# Minibinder substitutions against a universal stress protein

The target is a protein of the universal stress protein family.

Target sequence: MQKILVCFDGSEWSKKALNEAIKLAQKFGSQITVISVVPKVCFLEIGVDCATVEGIFKAEFEGNLKKAQEILNEKGVKGETIILEGSPADVIVDYAKNGYDLIVIGSKGKDATERTLFGSVTQKVAANATQSVLIIR

Starting binder sequence: GIRLIVIDKDGDYLILRARKDGSYEVKMNINMSEKDKKKLIKALRELLEEVKDGDITRDEAKRIARLLVARRSGASYEAISSVILKFSKSN

Here is the predicted structure of the unmutated complex.
Amino acid sequence: MQKILVCFDGSEWSKKALNEAIKLAQKFGSQITVISVVPKVCFLEIGVDCATVEGIFKAEFEGNLKKAQEILNEKGVKGETIILEGSPADVIVDYAKNGYDLIVIGSKGKDATERTLFGSVTQKVAANATQSVLIIR
Amino acid sequence: GIRLIVIDKDGDYLILRARKDGSYEVKMNINMSEKDKKKLIKALRELLEEVKDGDITRDEAKRIARLLVARRSGASYEAISSVILKFSKSN
Repeated sequence: MQKILVCFDGSEWSKKALNEAIKLAQKFGSQITVISVVPKVCFLEIGVDCATVEGIFKAEFEGNLKKAQEILNEKGVKGETIILEGSPADVIVDYAKNGYDLIVIGSKGKDATERTLFGSVTQKVAANATQSVLIIR
Repeated sequence: GIRLIVIDKDGDYLILRARKDGSYEVKMNINMSEKDKKKLIKALRELLEEVKDGDITRDEAKRIARLLVARRSGASYEAISSVILKFSKSN
């Protein structure tokens, strides 16, 4: 267990996922990358470009990752944070191909009112990733 | 179907209901030209398809819907008081 990829959107589920990944990293001497994905959608026909849409999320996600890095430092876990753009599940699955052994993801995201057992991003990552996926409830 | 509800601070609203049969209905009293209404409704329908496809989350869709309605109505992003996105099995 050398490299762990933690999917993070700042929700309570993703914070719990980070905490569990830290416990694993402390036990195995693993390093952690915390990834957040900003949606990349545009509505150019009505004059709303991708940068405008991205802007409503970017500052929040940057702040969330700053806090995550502080936690990694406090816990003595070697780690980094990264923000990427695109379809969350596809970006996570593709990024994990960079030598990650484990993907750690919360059961749901910020949409806590969903009645499904797992959020849509979590379901797609679990279905499409080639690495082991640990879903934190 | 899918129901999107956007309400501003003055109580003006937009309700978009996308039914399973591909039909939709719109109720709104937010002031804008008919041309702008058509563009906004088209953009909101496209947004709901991204949610159905799993390309964006429901929370992200609600935030984007807020942006789209605010920009087309001339209001600030903060002038929208609530956004509700509901999925049901009924048409």

Every structure and outcome here is a computed prediction, not a measurement.

## Helix 1 and the connecting loop

What does changing the binder's alanine 43 to isoleucine and glutamate 50 to serine do to affinity? In helix 1, Ala43 packs against target Phe43, while Glu50 grazes target Val41.

Result: It lowers predicted affinity sharply. The variant has no reliable bound structure. Isoleucine may crowd target Phe43, but the two effects cannot be separated.

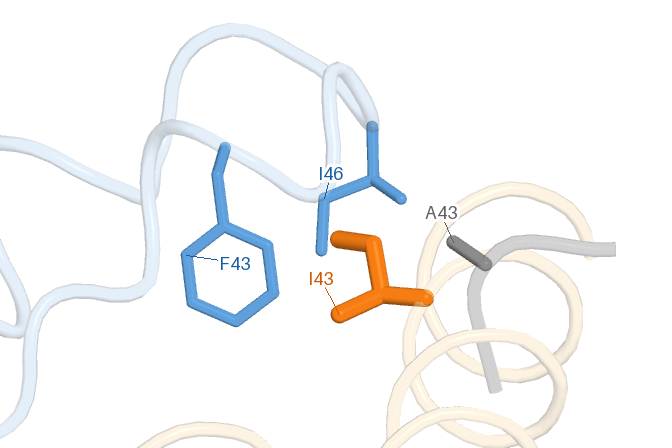
Alanine 43 to isoleucine near target Phe43 and Ile46, with the old side chain gray, the new one orange and target residues blue. Here and below, any dashes link polar atoms that lie close in one sampled model; the description keeps to bonds found in a majority of the models.

Is binding increased, decreased or unchanged by isoleucine 56 to valine? The binder's Ile56, in the loop between the helices, brushes target Pro39 and Val41.

Result: Predicted binding is greatly decreased. No dependable pose emerges, and such light contacts do not explain why.

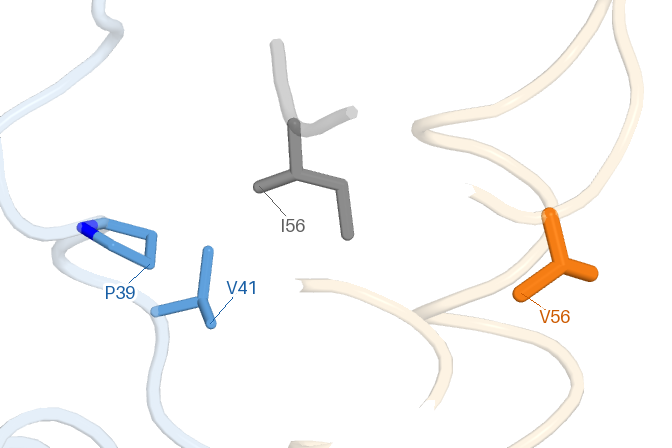
Isoleucine 56 to valine, overlaid on the earlier pose, near target Pro39 and Val41.

Could glutamate 50 to leucine weaken the interaction? The binder's Glu50 only just reaches target Val41.

Result: Unlikely; it is predicted to strengthen it. Leu50 packs against that valine, which probably suits a hydrocarbon neighbour better than a charged one. This variant becomes the baseline.

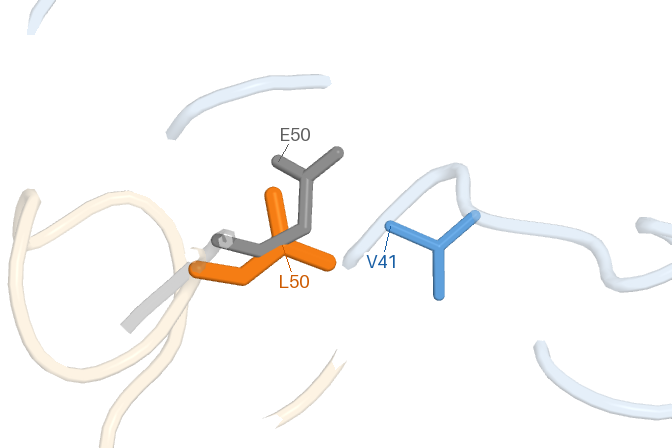
Glutamate 50 to leucine beside target Val41.

## Helix 2 and the binder's loops

What do glutamate 60 to glutamine and leucine 68 to phenylalanine do to affinity? In helix 2, the binder's Glu60 rests on target Pro39 and Phe57, and Leu68 on target Phe43, Ile46 and Val48.

Result: They lower predicted affinity. Both positions keep their partners, but binder Lys39 leaves target Ile46, and binder Asp55 loses its salt bridge to target Lys124. The larger ring may shift the binder, though neither substitution is isolated.

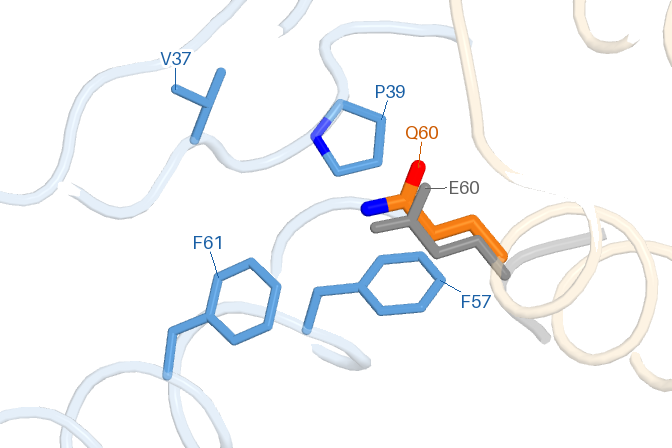
Glutamate 60 to glutamine among target Val37, Pro39, Phe57 and Phe61.

Does isoleucine 30 to leucine increase binding, decrease it or leave it unchanged? The binder's Ile30 is a loop residue with no consistent target contact.

Result: Predicted binding is essentially unchanged. Leu30 makes no lasting contact either, so the interface probably feels little difference. The baseline keeps isoleucine.

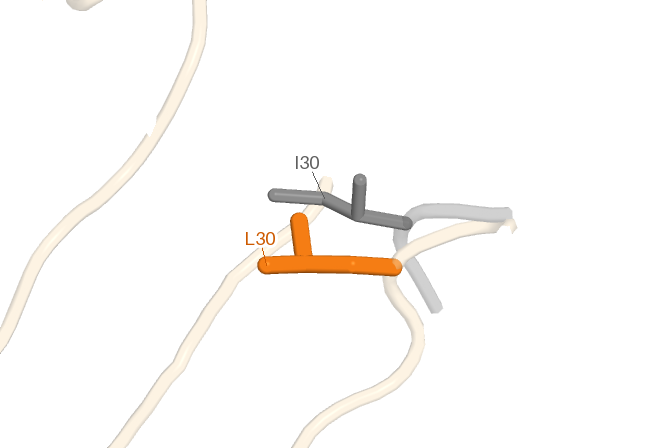
Isoleucine 30 to leucine, with no target residue close enough to draw.

Could aspartate 59 to serine, with leucine 68 to phenylalanine, weaken the interaction? The binder's Asp59 lies against target Lys110, and Leu68 against target Phe43, Ile46 and Val48.

Result: Yes, it is predicted to weaken it greatly. Ser59 trades target Lys110 for a backbone hydrogen bond with target Asp111, while Phe68 keeps the leucine's partners. Binder Arg63 gains packing on target Ile56, but binder Lys39 leaves target Ile46. Removing an acid beside a lysine and adding bulk at 68 may both contribute.

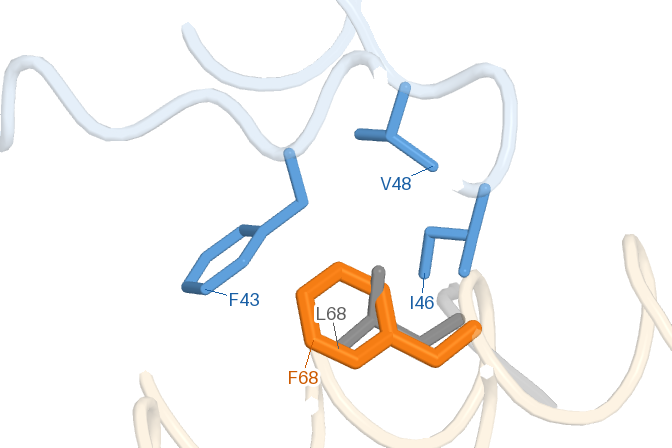
Leucine 68 to phenylalanine against target Phe43, Ile46 and Val48.

What does isoleucine 56 to aspartate do to affinity? In the baseline, the binder's Ile56 just grazes target Pro39.

Result: It lowers predicted affinity sharply. No convincing complex forms in the model. A charge may suit these nonpolar surroundings poorly, but valine also fared badly, so the loop may simply be sensitive to change.

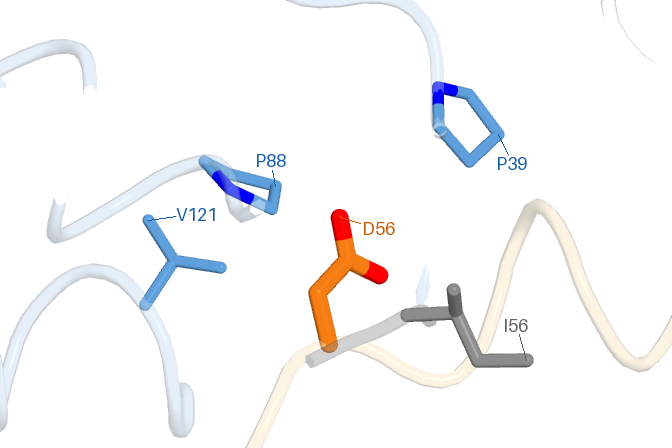
Isoleucine 56 to aspartate, overlaid on the earlier pose, near target Pro39, Pro88 and Val121.

Is binding increased, decreased or unchanged by arginine 63 to tyrosine? The binder's Arg63 hydrogen-bonds to the backbone of target Ile56, packs on target Phe57 and forms a salt bridge with target Glu60, although it lies near the like-charged target Lys110.

Result: Predicted binding is greatly decreased. The pose becomes uncertain. A rigid ring may fit poorly where a flexible polar chain lay, and it cannot form the salt bridge.

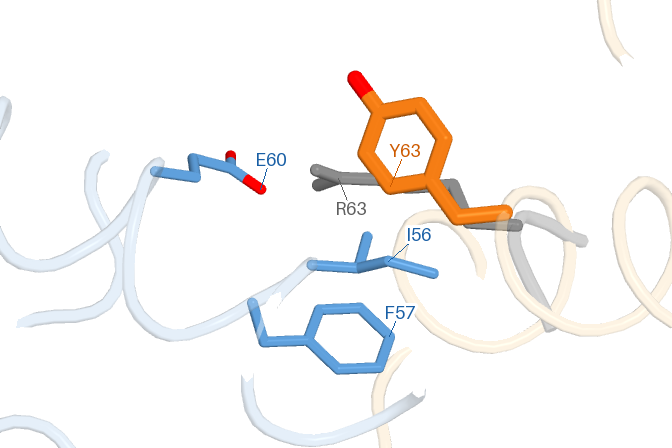
Arginine 63 to tyrosine near target Ile56, Phe57 and Glu60.

## Along helix 2

Could arginine 72 to leucine weaken the interaction? The binder's Arg72 packs against target Ile46.

Result: Unlikely; it is predicted to stay similar. Leu72 keeps that contact, suggesting the charge is dispensable. Binder Arg71 reaches target Ile46 as binder Lys39 leaves it, and binder Arg58 gains a backbone hydrogen bond with target Asp111. The baseline stands.

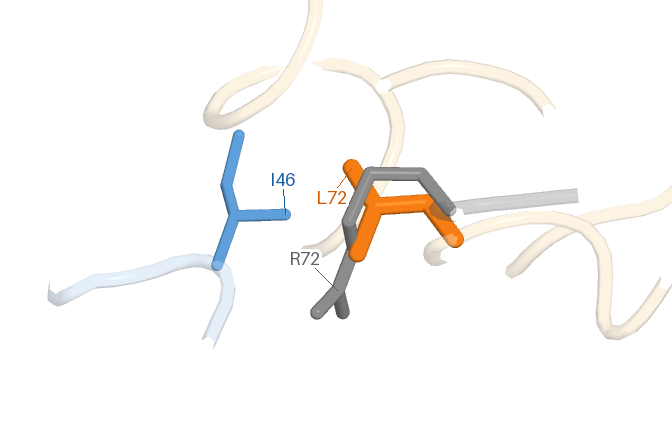
Arginine 72 to leucine beside target Ile46.

What does arginine 58 to leucine do to affinity? The binder's Arg58 lies against target Asp111.

Result: It lowers predicted affinity. Leu58 has no stable partner, and a new salt bridge from binder Lys62 to target Asp111 does not compensate. This acidic stretch probably prefers a long, positive side chain.

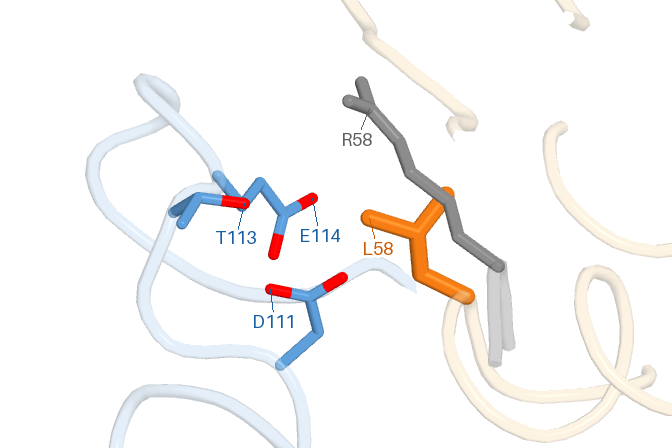
Arginine 58 to leucine near target Asp111, Thr113 and Glu114.

Does leucine 68 to tyrosine increase binding, decrease it or leave it unchanged? The binder's Leu68 nestles among target Phe43, Ile46 and Val48.

Result: Predicted binding is decreased. Tyr68 keeps those partners, but its neighbours rearrange. Binder Lys42 and Glu46 replace Leu47 against target Phe43, binder Ile64 reaches target Val41, and binder Lys39 leaves target Ile46. The ring seems too bulky to preserve the original fit.

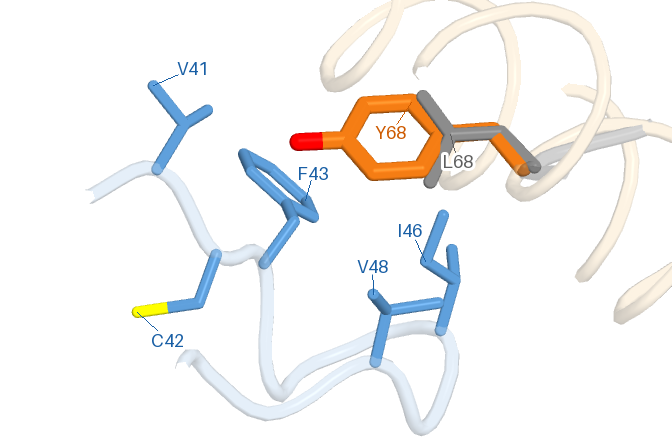
Leucine 68 to tyrosine among target Val41, Cys42, Phe43, Ile46 and Val48.

Could glutamate 60 to phenylalanine weaken the interaction? The binder's Glu60 touches target Pro39 and Phe57.

Result: Yes, it is predicted to weaken it greatly. Phe60 retains only target Phe57. Binder Asp55 loses its hydrogen bond to target Ser87, and binder Lys39 leaves target Ile46. Although the site is nonpolar, a stiff ring may be the wrong shape.

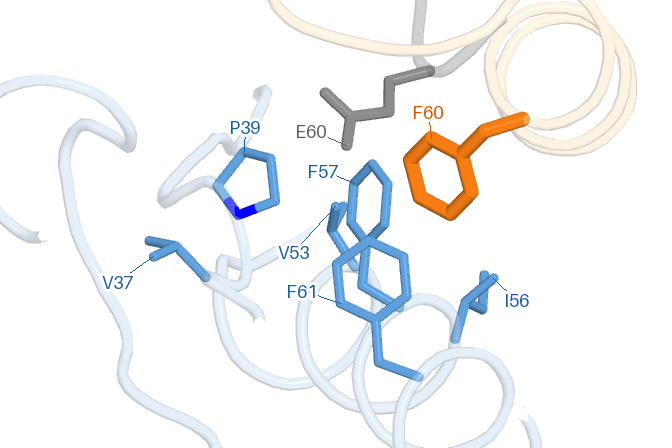
Glutamate 60 to phenylalanine among target Val37, Pro39, Val53, Ile56, Phe57 and Phe61.

## Both helices and the loop between them

What do isoleucine 56 to valine and arginine 72 to valine do to affinity? The binder's Ile56 brushes target Pro39, and Arg72 rests on target Ile46.

Result: They raise predicted affinity, and both enter the baseline. Val56 lightly touches target Pro39 and Val41, while Val72 stays on target Ile46. These contacts hardly explain the gain, and neither substitution can take the credit alone. Val56 fared very badly in the starting design, so its effect may depend on context.

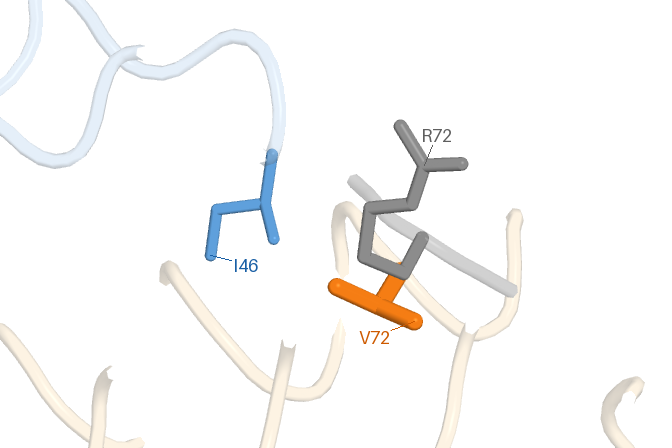
Arginine 72 to valine beside target Ile46.

Is binding increased, decreased or unchanged by leucine 50 to threonine with leucine 68 to phenylalanine? The binder's Leu50 covers target Val41, and Leu68 meets target Phe43, Ile46 and Val48.

Result: Predicted binding is greatly decreased. Phe68 keeps its partners, but Thr50 leaves target Val41 and only skims target Phe43. Binder Ala43 moves from target Phe43 to Ile46, which binder Lys39 leaves, and target Ser87 bonds with binder Gly54 instead of Asp55. Lost nonpolar packing and added bulk may together displace helix 1.

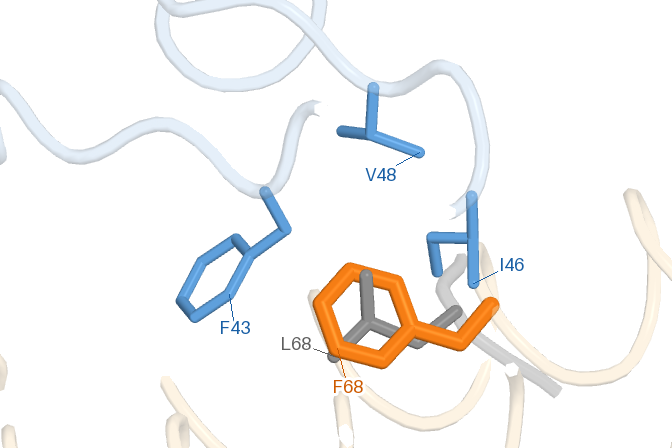
Leucine 68 to phenylalanine near target Phe43, Ile46 and Val48.

Could glutamate 60 to methionine weaken the interaction? The binder's Glu60 sits against target Pro39 and Phe57.

Result: Unlikely; it is predicted to strengthen it. Met60 keeps both partners and adds target Pro88, while binder Leu67 gains target Ile56. Nonpolar yet flexible, methionine probably adapts to this site as phenylalanine cannot. It joins the baseline.

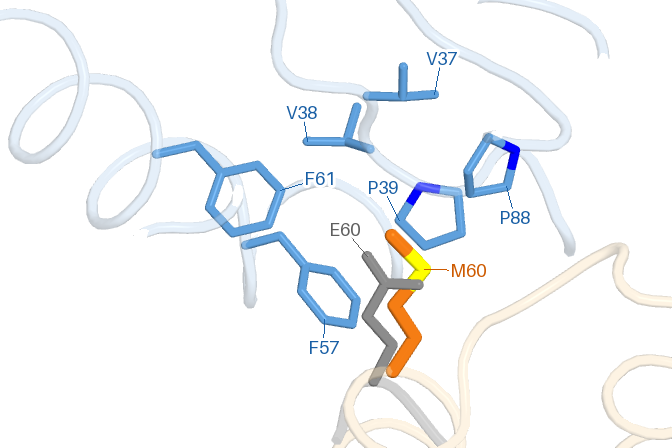
Glutamate 60 to methionine among target Val37, Val38, Pro39, Phe57, Phe61 and Pro88.

What does lysine 62 to tyrosine do to affinity? The binder's Lys62, in helix 2, makes only glancing contact with target Asp111.

Result: It lowers predicted affinity. Tyr62 finds no regular partner, although binder Lys42 gains packing on target Glu45. The lysine's charge may help near the aspartate even without close contact.

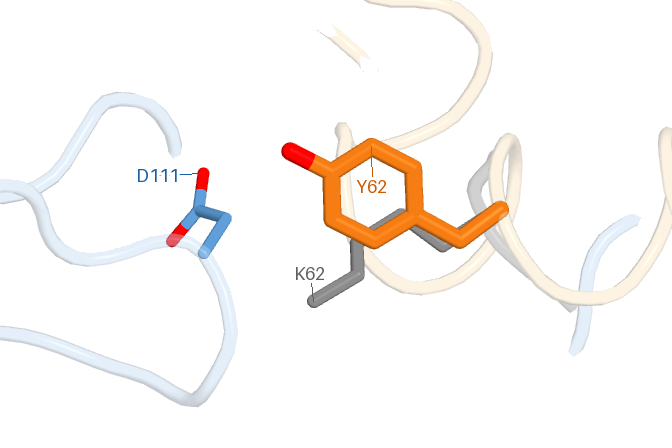
Lysine 62 to tyrosine near target Asp111.

Is binding increased, decreased or unchanged by valine 56 to leucine with arginine 63 to asparagine? The binder's Val56 grazes target Pro39 and Val41. Arg63 engages target Ile56, Phe57 and Glu60, close to target Lys110.

Result: Predicted binding is about unchanged, so the baseline stands. Leu56 packs on target Pro39. Asn63 keeps only target Phe57, giving up the polar bonds but also the nearby repulsion. Binder Met60 reaches target Phe61, and target Lys124 exchanges a backbone hydrogen bond with binder Asp53 for a salt bridge with binder Asp55. Gains and losses may cancel.

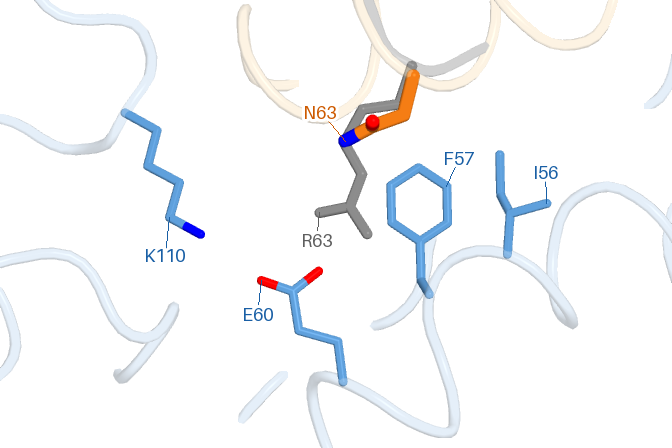
Arginine 63 to asparagine near target Ile56, Phe57, Glu60 and Lys110.

## The complete interface

The best design carries glutamate 50 to leucine, isoleucine 56 to valine, glutamate 60 to methionine and arginine 72 to valine. It is predicted to bind far better than the start, with a confidently modelled interface.

Final binder sequence: GIRLIVIDKDGDYLILRARKDGSYEVKMNINMSEKDKKKLIKALRELLELVKDGDVTRDMAKRIARLLVARVSGASYEAISSVILKFSKSN

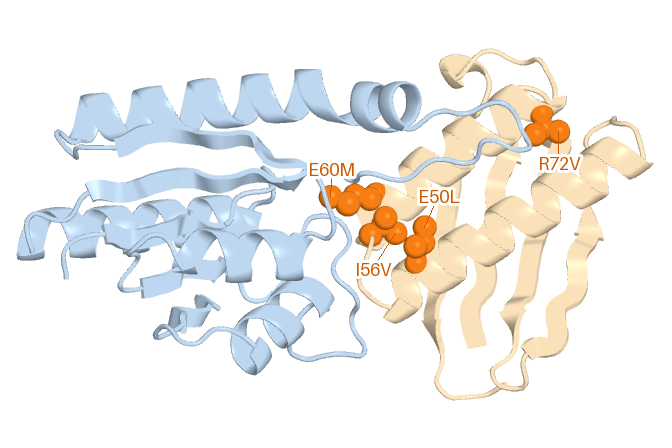
The final complex, with the target pale blue, the binder pale orange and the substituted side chains as orange spheres.

## What this target wants

The predictions favor nonpolar side chains of moderate size over the target's hydrophobic surface. Binder Leu50 covers target Val41, and flexible Met60 fits target Pro39, Phe57 and Pro88. Binder Ala43, Leu47, Ile64 and Leu68 surround target Phe43, while binder Leu67 meets target Thr52, Val53 and Ile56. Position 72 accepts an aliphatic residue against target Ile46.

At the polar edge, they favor keeping binder Arg58 and Lys62 near target Asp111. Binder Asp59 lies by target Lys110 and is worth retaining, though it is never tested alone. Binder Arg63 bonds with target Glu60, but asparagine is tolerated there alongside Leu56.

They disfavor aromatic rings at binder positions 60, 62, 63 and 68, and aspartate at 56. Even a conservative substitution at 56 needs checking in the design that will carry it.